Target, a winged helix-turn-helix transcriptional regulator from an unclassified Haladaptatus (possibly one domain of it): MSDDDFPDPEAVLERGRRYRAKLDEYGEAAEKETITELFTLLGRAYALPVLHTFSWSDEPLRFSDLEDRLDVSPTTLSKRLSELTEAGLLTRRSYDEIPPRVEYEPTGAADDLAPVFIHLYEWASVHDLDGEE

Starting design, an 86-residue minibinder: MRRRRYEGISRRFLKIVYDYLVEEFKPYLEILREKFGVDIDIEDLVDYVFSQLEGVDPQDAEPEIAKRAIEVKKWLKDLIEELARR

Predicted complex (target, then binder):
């Protein structure tokens, strides 16, 4: 087996460092409390499911749209939407209509979480303690 | 953009994931092209990954993408190793 044509290990490690640097920019630039608080929020019931629903919509979503797509109580959904909005992951807009229309959409910060979680899933697959790779 | 054939998936999600996949696959494709004269269209690899999202619940999209990205990278690495043995 020729080793001259395998990816350079240092290049692979450098790619990982660049990816991590991009992740750090989002956490530091926002001056959010801590990464711990972010992961605590995202670990709450339906926090990630609410965010993932927007991956299947180009349009802002109303409370009823989210309720219909998720098997979640209105009380829980209301809390998650408020928390995600306050954390800067959603934008809430109220339109002056009769009755008032309220819509949510993800911010750029929320959209940028997709590559973060994909990388975490890859990491988890590589480090499967039962899977020996 | 081919991403539109994947109905229901937002353009924002497609673009962000597309860019991620391009960065993940590109180094292997550069090796294949430069060292072995093999030209693999990166769009075919990305389309493969997105095709695996048909019928996938939104909650499972990211782990499915991760699974398929690992699969493609393994295939690319195996191809490089095979060509290096010739």
């Amino acid at each position: 087996m020729s080793d001259d044509d395998f990816p350079d290990p240092e290049a692979v490690l450098e790619r990982g460092r660049r990816y991590r640097a991009k992740l750090d920019e989002y956490g530091e630039a926002a001056e959010k409390e801590t990464i711990t608080e972010l992961f605590t929020l995202l670990g709450r019931a339906y926090a990630l499911p609410v965010l993932h629903t927007f991956s299947w919509s180009d349009e802002p979503l109303r409370f009823s749209d989210l309720e219909d797509r998720l098997d979640v109580s209105p009380t829980t959904l209301s809390k998650r939407l408020s928390e995600l909005t306050e954390a800067g992951l959603l934008t809430r807009r109220s339109y002056d209509e009769i009755p008032p229309r309220v819509e949510y959409e993800p911010t750029g910060a929320a959209d940028d979480l997709a590559p973060v979680f994909i990388h975490l899933y890859e990491w988890a697959s590589v480090h499967d303690l039962d899977g020996e790779e | 953009m081919r991403r539109r054939r994947y109905e229901g998936i937002s353009r924002r999600f497609l673009k962000i994931v597309y860019d991620y996949l391009v960065e993940e696959f590109k180094p292997y494709l550069e090796i294949l092209r430069e060292k072995f004269g093999v030209d693999i269209d990166i769009e075919d690899l990305v389309d493969y990954v997105f095709s695996q999202l048909e019928g996938v619940d939104p909650q499972d999209a990211e782990p499915e993408i991760a699974k398929r990205a690992i699969e493609v990278k393994k295939w690319l690495k195996d191809l490089i190793e095979e060509l290096a043995r010739r």

The site spans the target's helical surface around His52, Ser55 and Trp56, the adjoining Ser57–Asp58 loop, and a helix running through Asp111, Ile118 and Glu122. The binder meets it with helices 1 and 3 and the loop before helix 1. All structures and binding effects here are computed, not measured. Each mutant is compared with the reference, the best design so far.

## Mutant 1: positions 9 and 65

What do leucine in place of the binder's Ile9 and phenylalanine in place of Ile65 do?

Result: Predicted affinity falls. Ile9, in the loop, rests on the target's Trp56, and Ile65, in helix 3, on its Ile118. The mutant has no reliable pose, and either change of shape could be responsible.

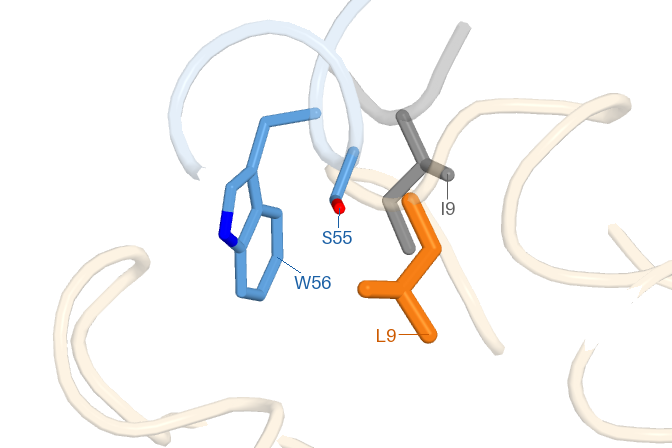
Leucine in place of Ile9 near the target's Ser55 and Trp56, with the old side chain gray, the new one orange and target residues blue. Each close-up shows one of several predicted models, with close polar atoms joined by dashes; the text follows the consensus of the predictions, so the two can differ.

## Mutant 2: position 81

How does tyrosine in place of the binder's Glu81 fare?

Result: Predicted affinity is essentially unchanged. This helix 3 glutamate only grazes the target's Met1. Tyrosine packs against it, but a contact at the chain's tip seems worth little.

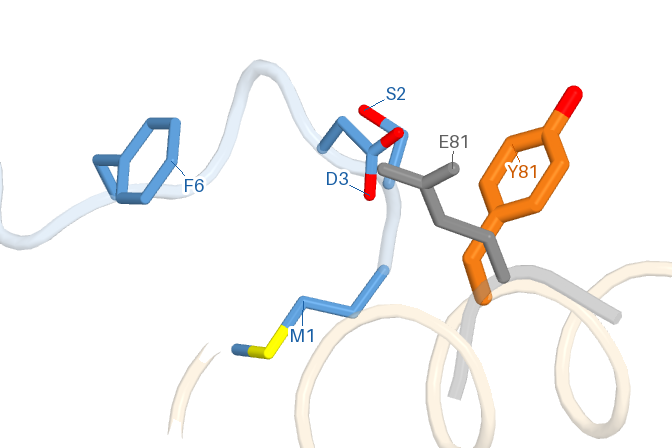
Tyrosine in place of Glu81, with the target's Met1, Ser2, Asp3 and Phe6.

## Mutant 3: positions 12 and 81

What about phenylalanine in place of the binder's Arg12, with methionine in place of Glu81?

Result: The pair is expected to reduce affinity, and no dependable pose emerges. Arg12, in helix 1, forms a salt bridge with the target's Asp111 and hydrogen bonds to its Phe54 and Ser57 backbone. Phenylalanine can do neither, making it a likelier cause than the peripheral methionine.

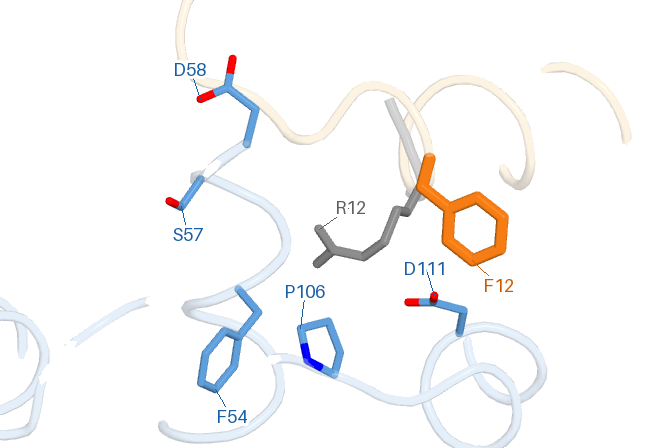
Phenylalanine in place of Arg12, with the target's Phe54, Ser57 and Asp111.

## Mutant 4: positions 26 and 61

What follows from tyrosine in place of the binder's Lys26 and arginine in place of Ala61?

Result: Predicted affinity rises, and this becomes the reference. In helix 1, Tyr26 packs on the target's Leu13, where lysine had no lasting contact. In helix 3, Arg61 trades alanine's contact with Trp56 for hydrogen bonds to the target's Ser55.

The pose also shifts. The binder's Arg4 and Leu14 reach the target's Phe6, while its Ile9 stops packing on Trp56 and its Arg11 loses a salt bridge to Asp58. Neither substitution can take sole credit.

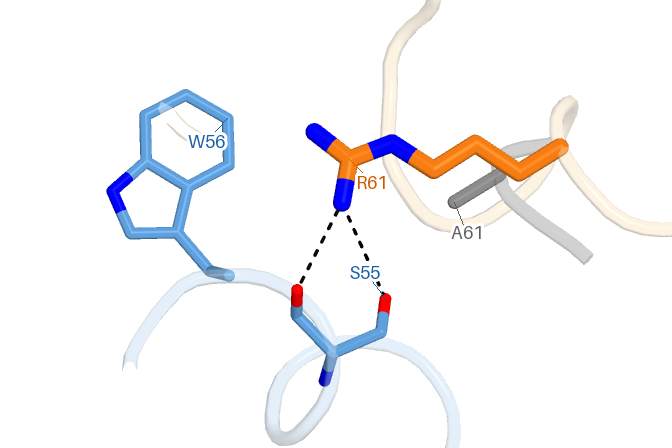
Arginine in place of Ala61, with the target's Ser55 and Trp56.

## Mutant 5: position 10

What does alanine in place of the binder's Ser10 do?

Result: Predicted affinity falls sharply, leaving the pose uncertain. This loop serine shares a backbone hydrogen bond with the target's Ser55 and nestles against Ser57 and Asp58. Alanine removes only the hydroxyl, which may therefore help hold this polar junction in shape.

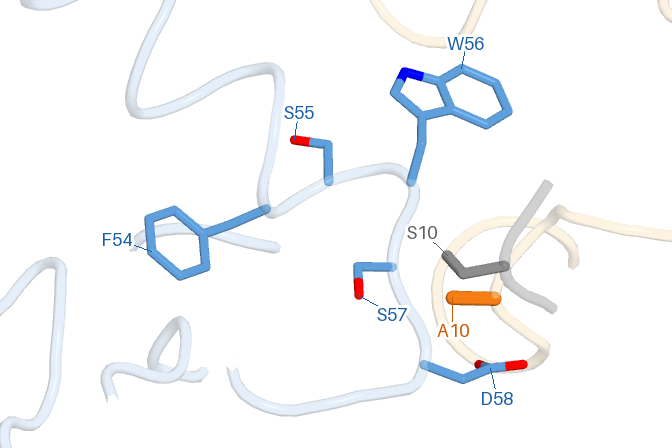
Alanine in place of Ser10, with the target's Phe54 through Asp58.

## Mutant 6: positions 20 and 70

How about phenylalanine in place of the binder's Tyr20 and methionine in place of Ile70?

Result: Together they are expected to reduce affinity greatly. Tyr20, in helix 1, lies on the target's Pro115, Ile118 and His119 and hydrogen bonds to Glu122, which Ile70 touches from helix 3. The substitutions remove a hydroxyl and a branched side chain, but without a credible pose their effects cannot be separated.

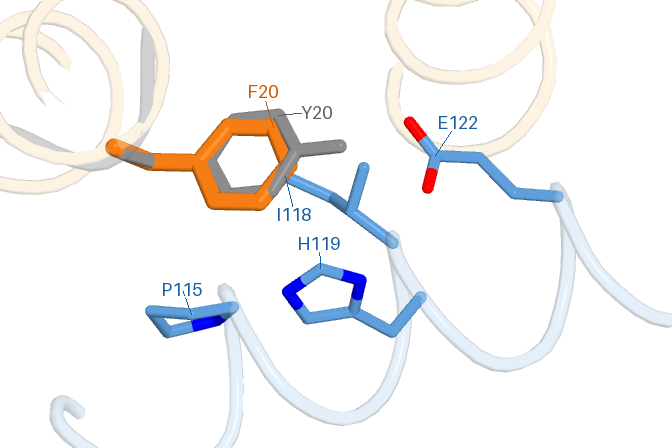
Phenylalanine in place of Tyr20, with the target's Pro115, Ile118, His119 and Glu122.

## Mutant 7: position 13

What happens with lysine in place of the binder's Phe13?

Result: A steep fall in affinity is predicted, with no convincing pose. Phe13, in helix 1, packs against the target's Ser55. Lysine probably substitutes poorly for the ring and brings a charge that is costly to bury.

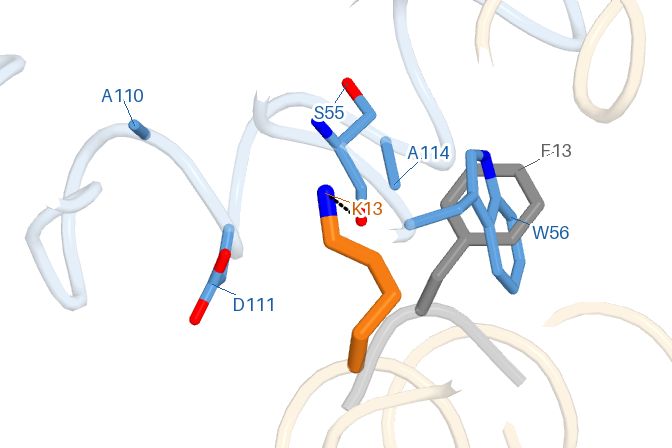
Lysine in place of Phe13, with the target's Ser55, Trp56, Asp111 and Ala114.

## Mutant 8: position 69

What is the effect of threonine in place of the binder's Ala69?

Result: It is expected to enhance affinity, and the reference now includes it. Both residues only brush the target's Glu122 from helix 3. Elsewhere, the binder's Ser10 regains a hydrogen bond to the Ser55 backbone and its Lys73 loses a salt bridge to Glu122. These contacts do not clearly explain the gain.

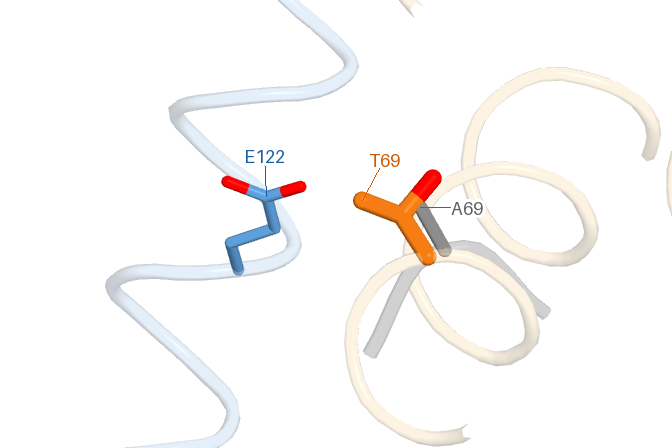
Threonine in place of Ala69, beside the target's Glu122.

## Mutant 9: positions 4, 5 and 10

What if the binder's loop takes glutamate in place of Arg4, alanine in place of Arg5 and glutamate in place of Ser10?

Result: Predicted affinity drops steeply, and no pose can be trusted. Arg4 had packed on the target's Phe6, Arg5 had paired with Asp4, and Ser10 had bonded to Ser55 beside Asp58. Removing positive charge and adding negative charge plausibly repels this acidic region.

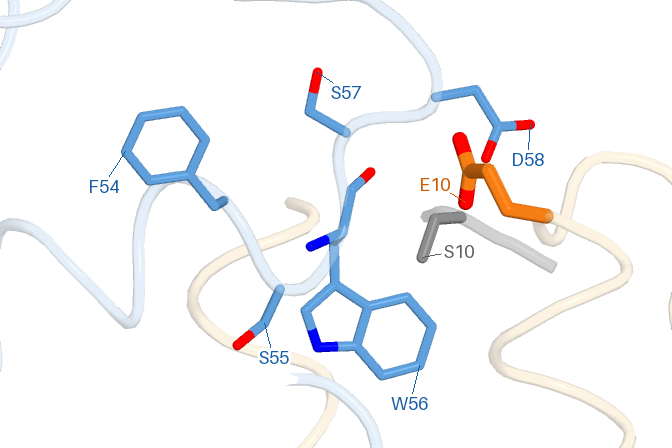
Glutamate in place of Ser10, with the target's Phe54 through Asp58.

## Mutant 10: position 4

How does methionine in place of the binder's Arg4 perform?

Result: Predicted affinity falls. Methionine still packs on the target's Phe6, but the binder's Phe50 loses that ring and its Ser10 loses a hydrogen bond to Ser55. Arginine's charge may matter near the target's acidic N-terminus.

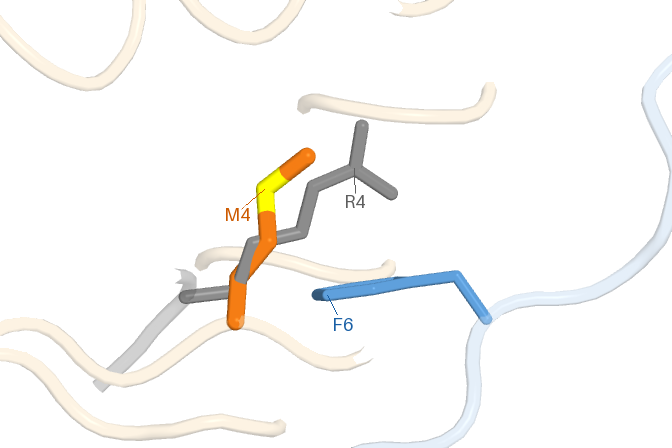
Methionine in place of Arg4, beside the target's Phe6.

## Mutant 11: positions 14, 62 and 69

What comes of aspartate in place of the binder's Leu14, tyrosine in place of Glu62 and alanine in place of Thr69?

Result: The trio is expected to reduce affinity substantially. In helix 3, Tyr62 gives up glutamate's hydrogen bond to the target's His52 but packs more widely, reaching Trp56 and Phe117, and bonds to Ser55. Ala69 undoes the earlier substitution.

In helix 1, Asp14 loses leucine's hydrophobic contact with the target's Phe6, while the binder's Ser10 loses its hydrogen bonds to Ser55. These losses may outweigh the added packing.

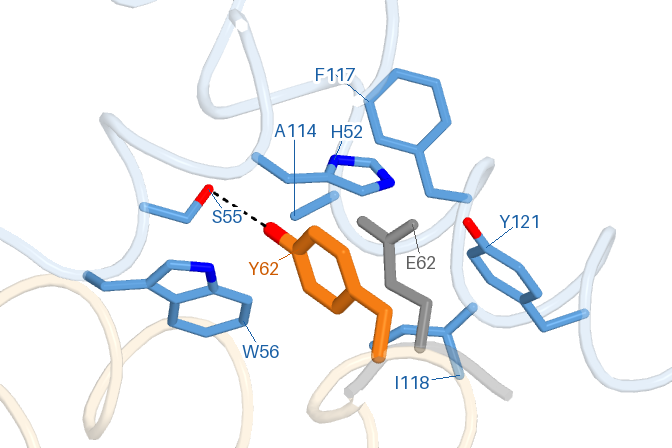
Tyrosine in place of Glu62, with target residues including His52, Ser55, Trp56 and Phe117.

## Mutant 12: positions 5, 23 and 63

What about proline in place of the binder's Arg5, aspartate in place of Glu23 and arginine in place of Pro63?

Result: A large loss of affinity is predicted. Arg63, in helix 3, keeps proline's contact with the target's Tyr121 and adds a salt bridge to Glu133. Asp23, like glutamate, only skims the target from helix 1. Pro5 forfeits the loop's salt bridge to Asp4, and the binder's Leu14 leaves Phe6, suggesting a looser hold on the target's N-terminus.

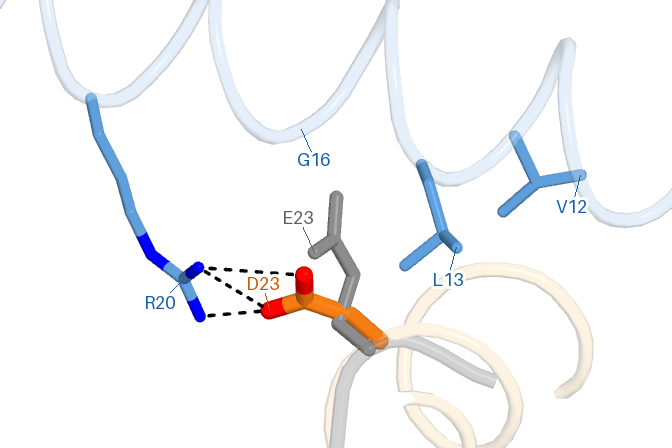
Aspartate in place of Glu23, with the target's Val12, Leu13, Gly16 and Arg20.

## Mutant 13: position 20

What does phenylalanine in place of the binder's Tyr20 do alone?

Result: Predicted affinity holds about steady, so the reference keeps tyrosine. The ring stays on the target's Ile118 and His119 and picks up Pro115, while the hydrogen bond to Glu122 disappears. The hydroxyl seems dispensable. This points toward Met70 in mutant 6, although the reference has since changed.

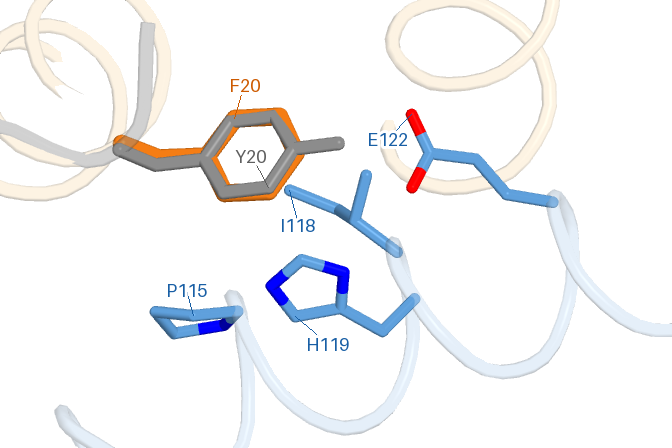
Phenylalanine in place of Tyr20, with the target's Pro115, Ile118, His119 and Glu122.

## Mutant 14: positions 8, 65 and 66

How do alanine in place of the binder's Gly8, valine in place of Ile65 and glutamine in place of Ala66 fare?

Result: Predicted affinity falls heavily, without a reliable pose. Gly8 lies in the loop, grazing the target's Ser55 and Trp56, while Ile65 and Ala66 pack on Ile118 and Tyr121 from helix 3. Alanine could stiffen the loop, valine leave a gap, or glutamine crowd the helices.

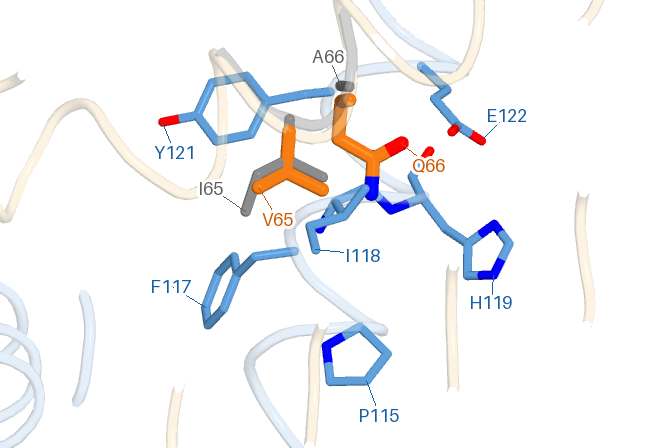
Glutamine in place of Ala66 and valine in place of Ile65, laid onto the reference pose near the target's Ile118, Tyr121 and Glu122.

## Mutant 15: positions 15 and 18

What happens with arginine in place of the binder's Lys15 and leucine in place of Tyr18?

Result: The expected reduction in affinity is large, and the pose is unresolved. Both original helix 1 residues pack on the target's Phe6. Tyr18 also covers Pro7 and Val12 and hydrogen bonds to the Pro7 backbone. Leucine lacks both ring and hydroxyl, making it the likelier cause.

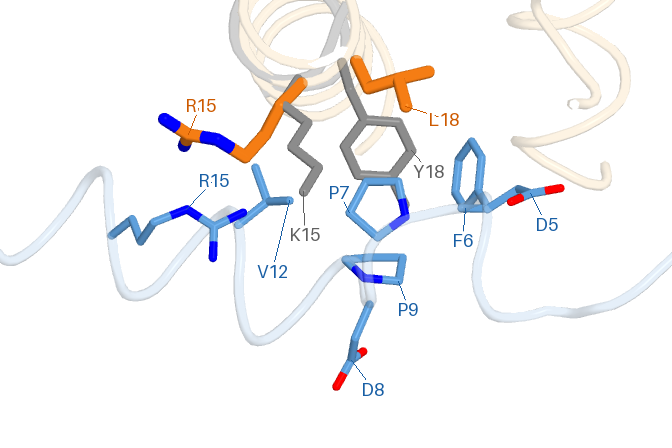
Leucine in place of Tyr18 and arginine in place of Lys15, with the target's Phe6, Pro7 and Val12.

## Mutant 16: positions 20, 62 and 73

What follows from phenylalanine in place of both the binder's Tyr20 and Glu62, with arginine in place of Lys73?

Result: Predicted affinity rises, and all three are kept. Phe62 trades the hydrogen bond to the target's His52 for packing on His52 and Phe117, retaining Ala114, Ile118 and Tyr121. Arg73, further along helix 3, forms a salt bridge to Glu122, where lysine had no steady contact. The binder's Gln59 also gains hydrogen bonds to the target's Pro49 and Thr53.

Phe20 again swaps the bond to Glu122 for contact with Pro115. Since it was neutral alone, the gain probably involves Phe62, Arg73 or both.

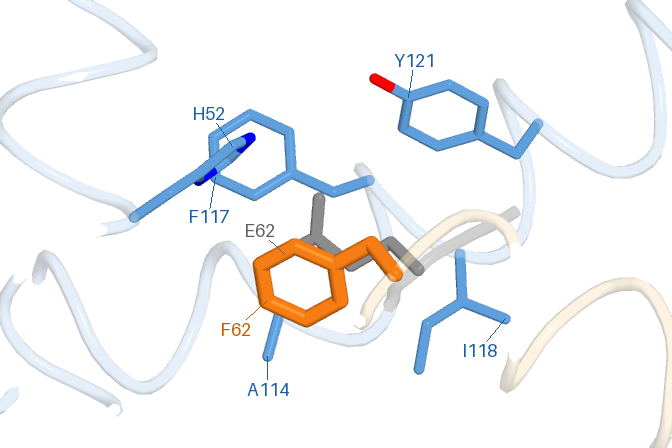
Phenylalanine in place of Glu62, with the target's His52, Ala114, Phe117, Ile118 and Tyr121.

## What the target wants

Mutant 16 is the best design overall, with a confidently modelled interface and far higher predicted affinity than the start. It carries Phe20, Tyr26, Arg61, Phe62, Thr69 and Arg73.

Final sequence: MRRRRYEGISRRFLKIVYDFLVEEFYPYLEILREKFGVDIDIEDLVDYVFSQLEGVDPQDRFPEIAKRTIEVRKWLKDLIEELARR

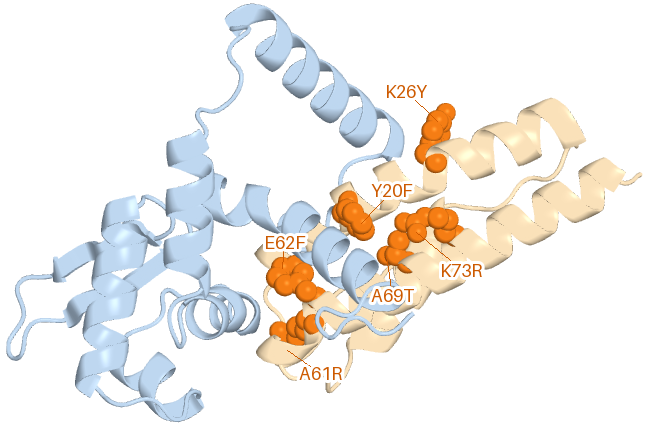
The final complex, with the target pale blue, the binder pale orange and side chains that differ from the start as orange spheres.

The predictions favor positive charge facing the target's acidic patches: the binder's Arg4 and Arg5 by the N-terminus, Arg12 at Asp111 and Arg73 at Glu122. Around the target's Ser55, they favor serine at binder position 10, phenylalanine at 13 and a hydrogen-bonding arginine at 61.

Hydrophobic packing supplies much of the rest. The binder's Leu14, Tyr18 and Tyr26 cover the target's Phe6-to-Leu13 stretch, while a ring at 20, Phe62 and Ile65 surround its Ile118. Threonine is preferred at 69, for unclear reasons. Many of these preferences come from combined substitutions and remain tentative.

The predictions argue against replacing Ser10, putting charge at 13 or 14, stripping arginines from the binder's N-terminal region, or reshaping Ile65 and Ile70. Extra contacts with the target's chain ends show no predicted benefit.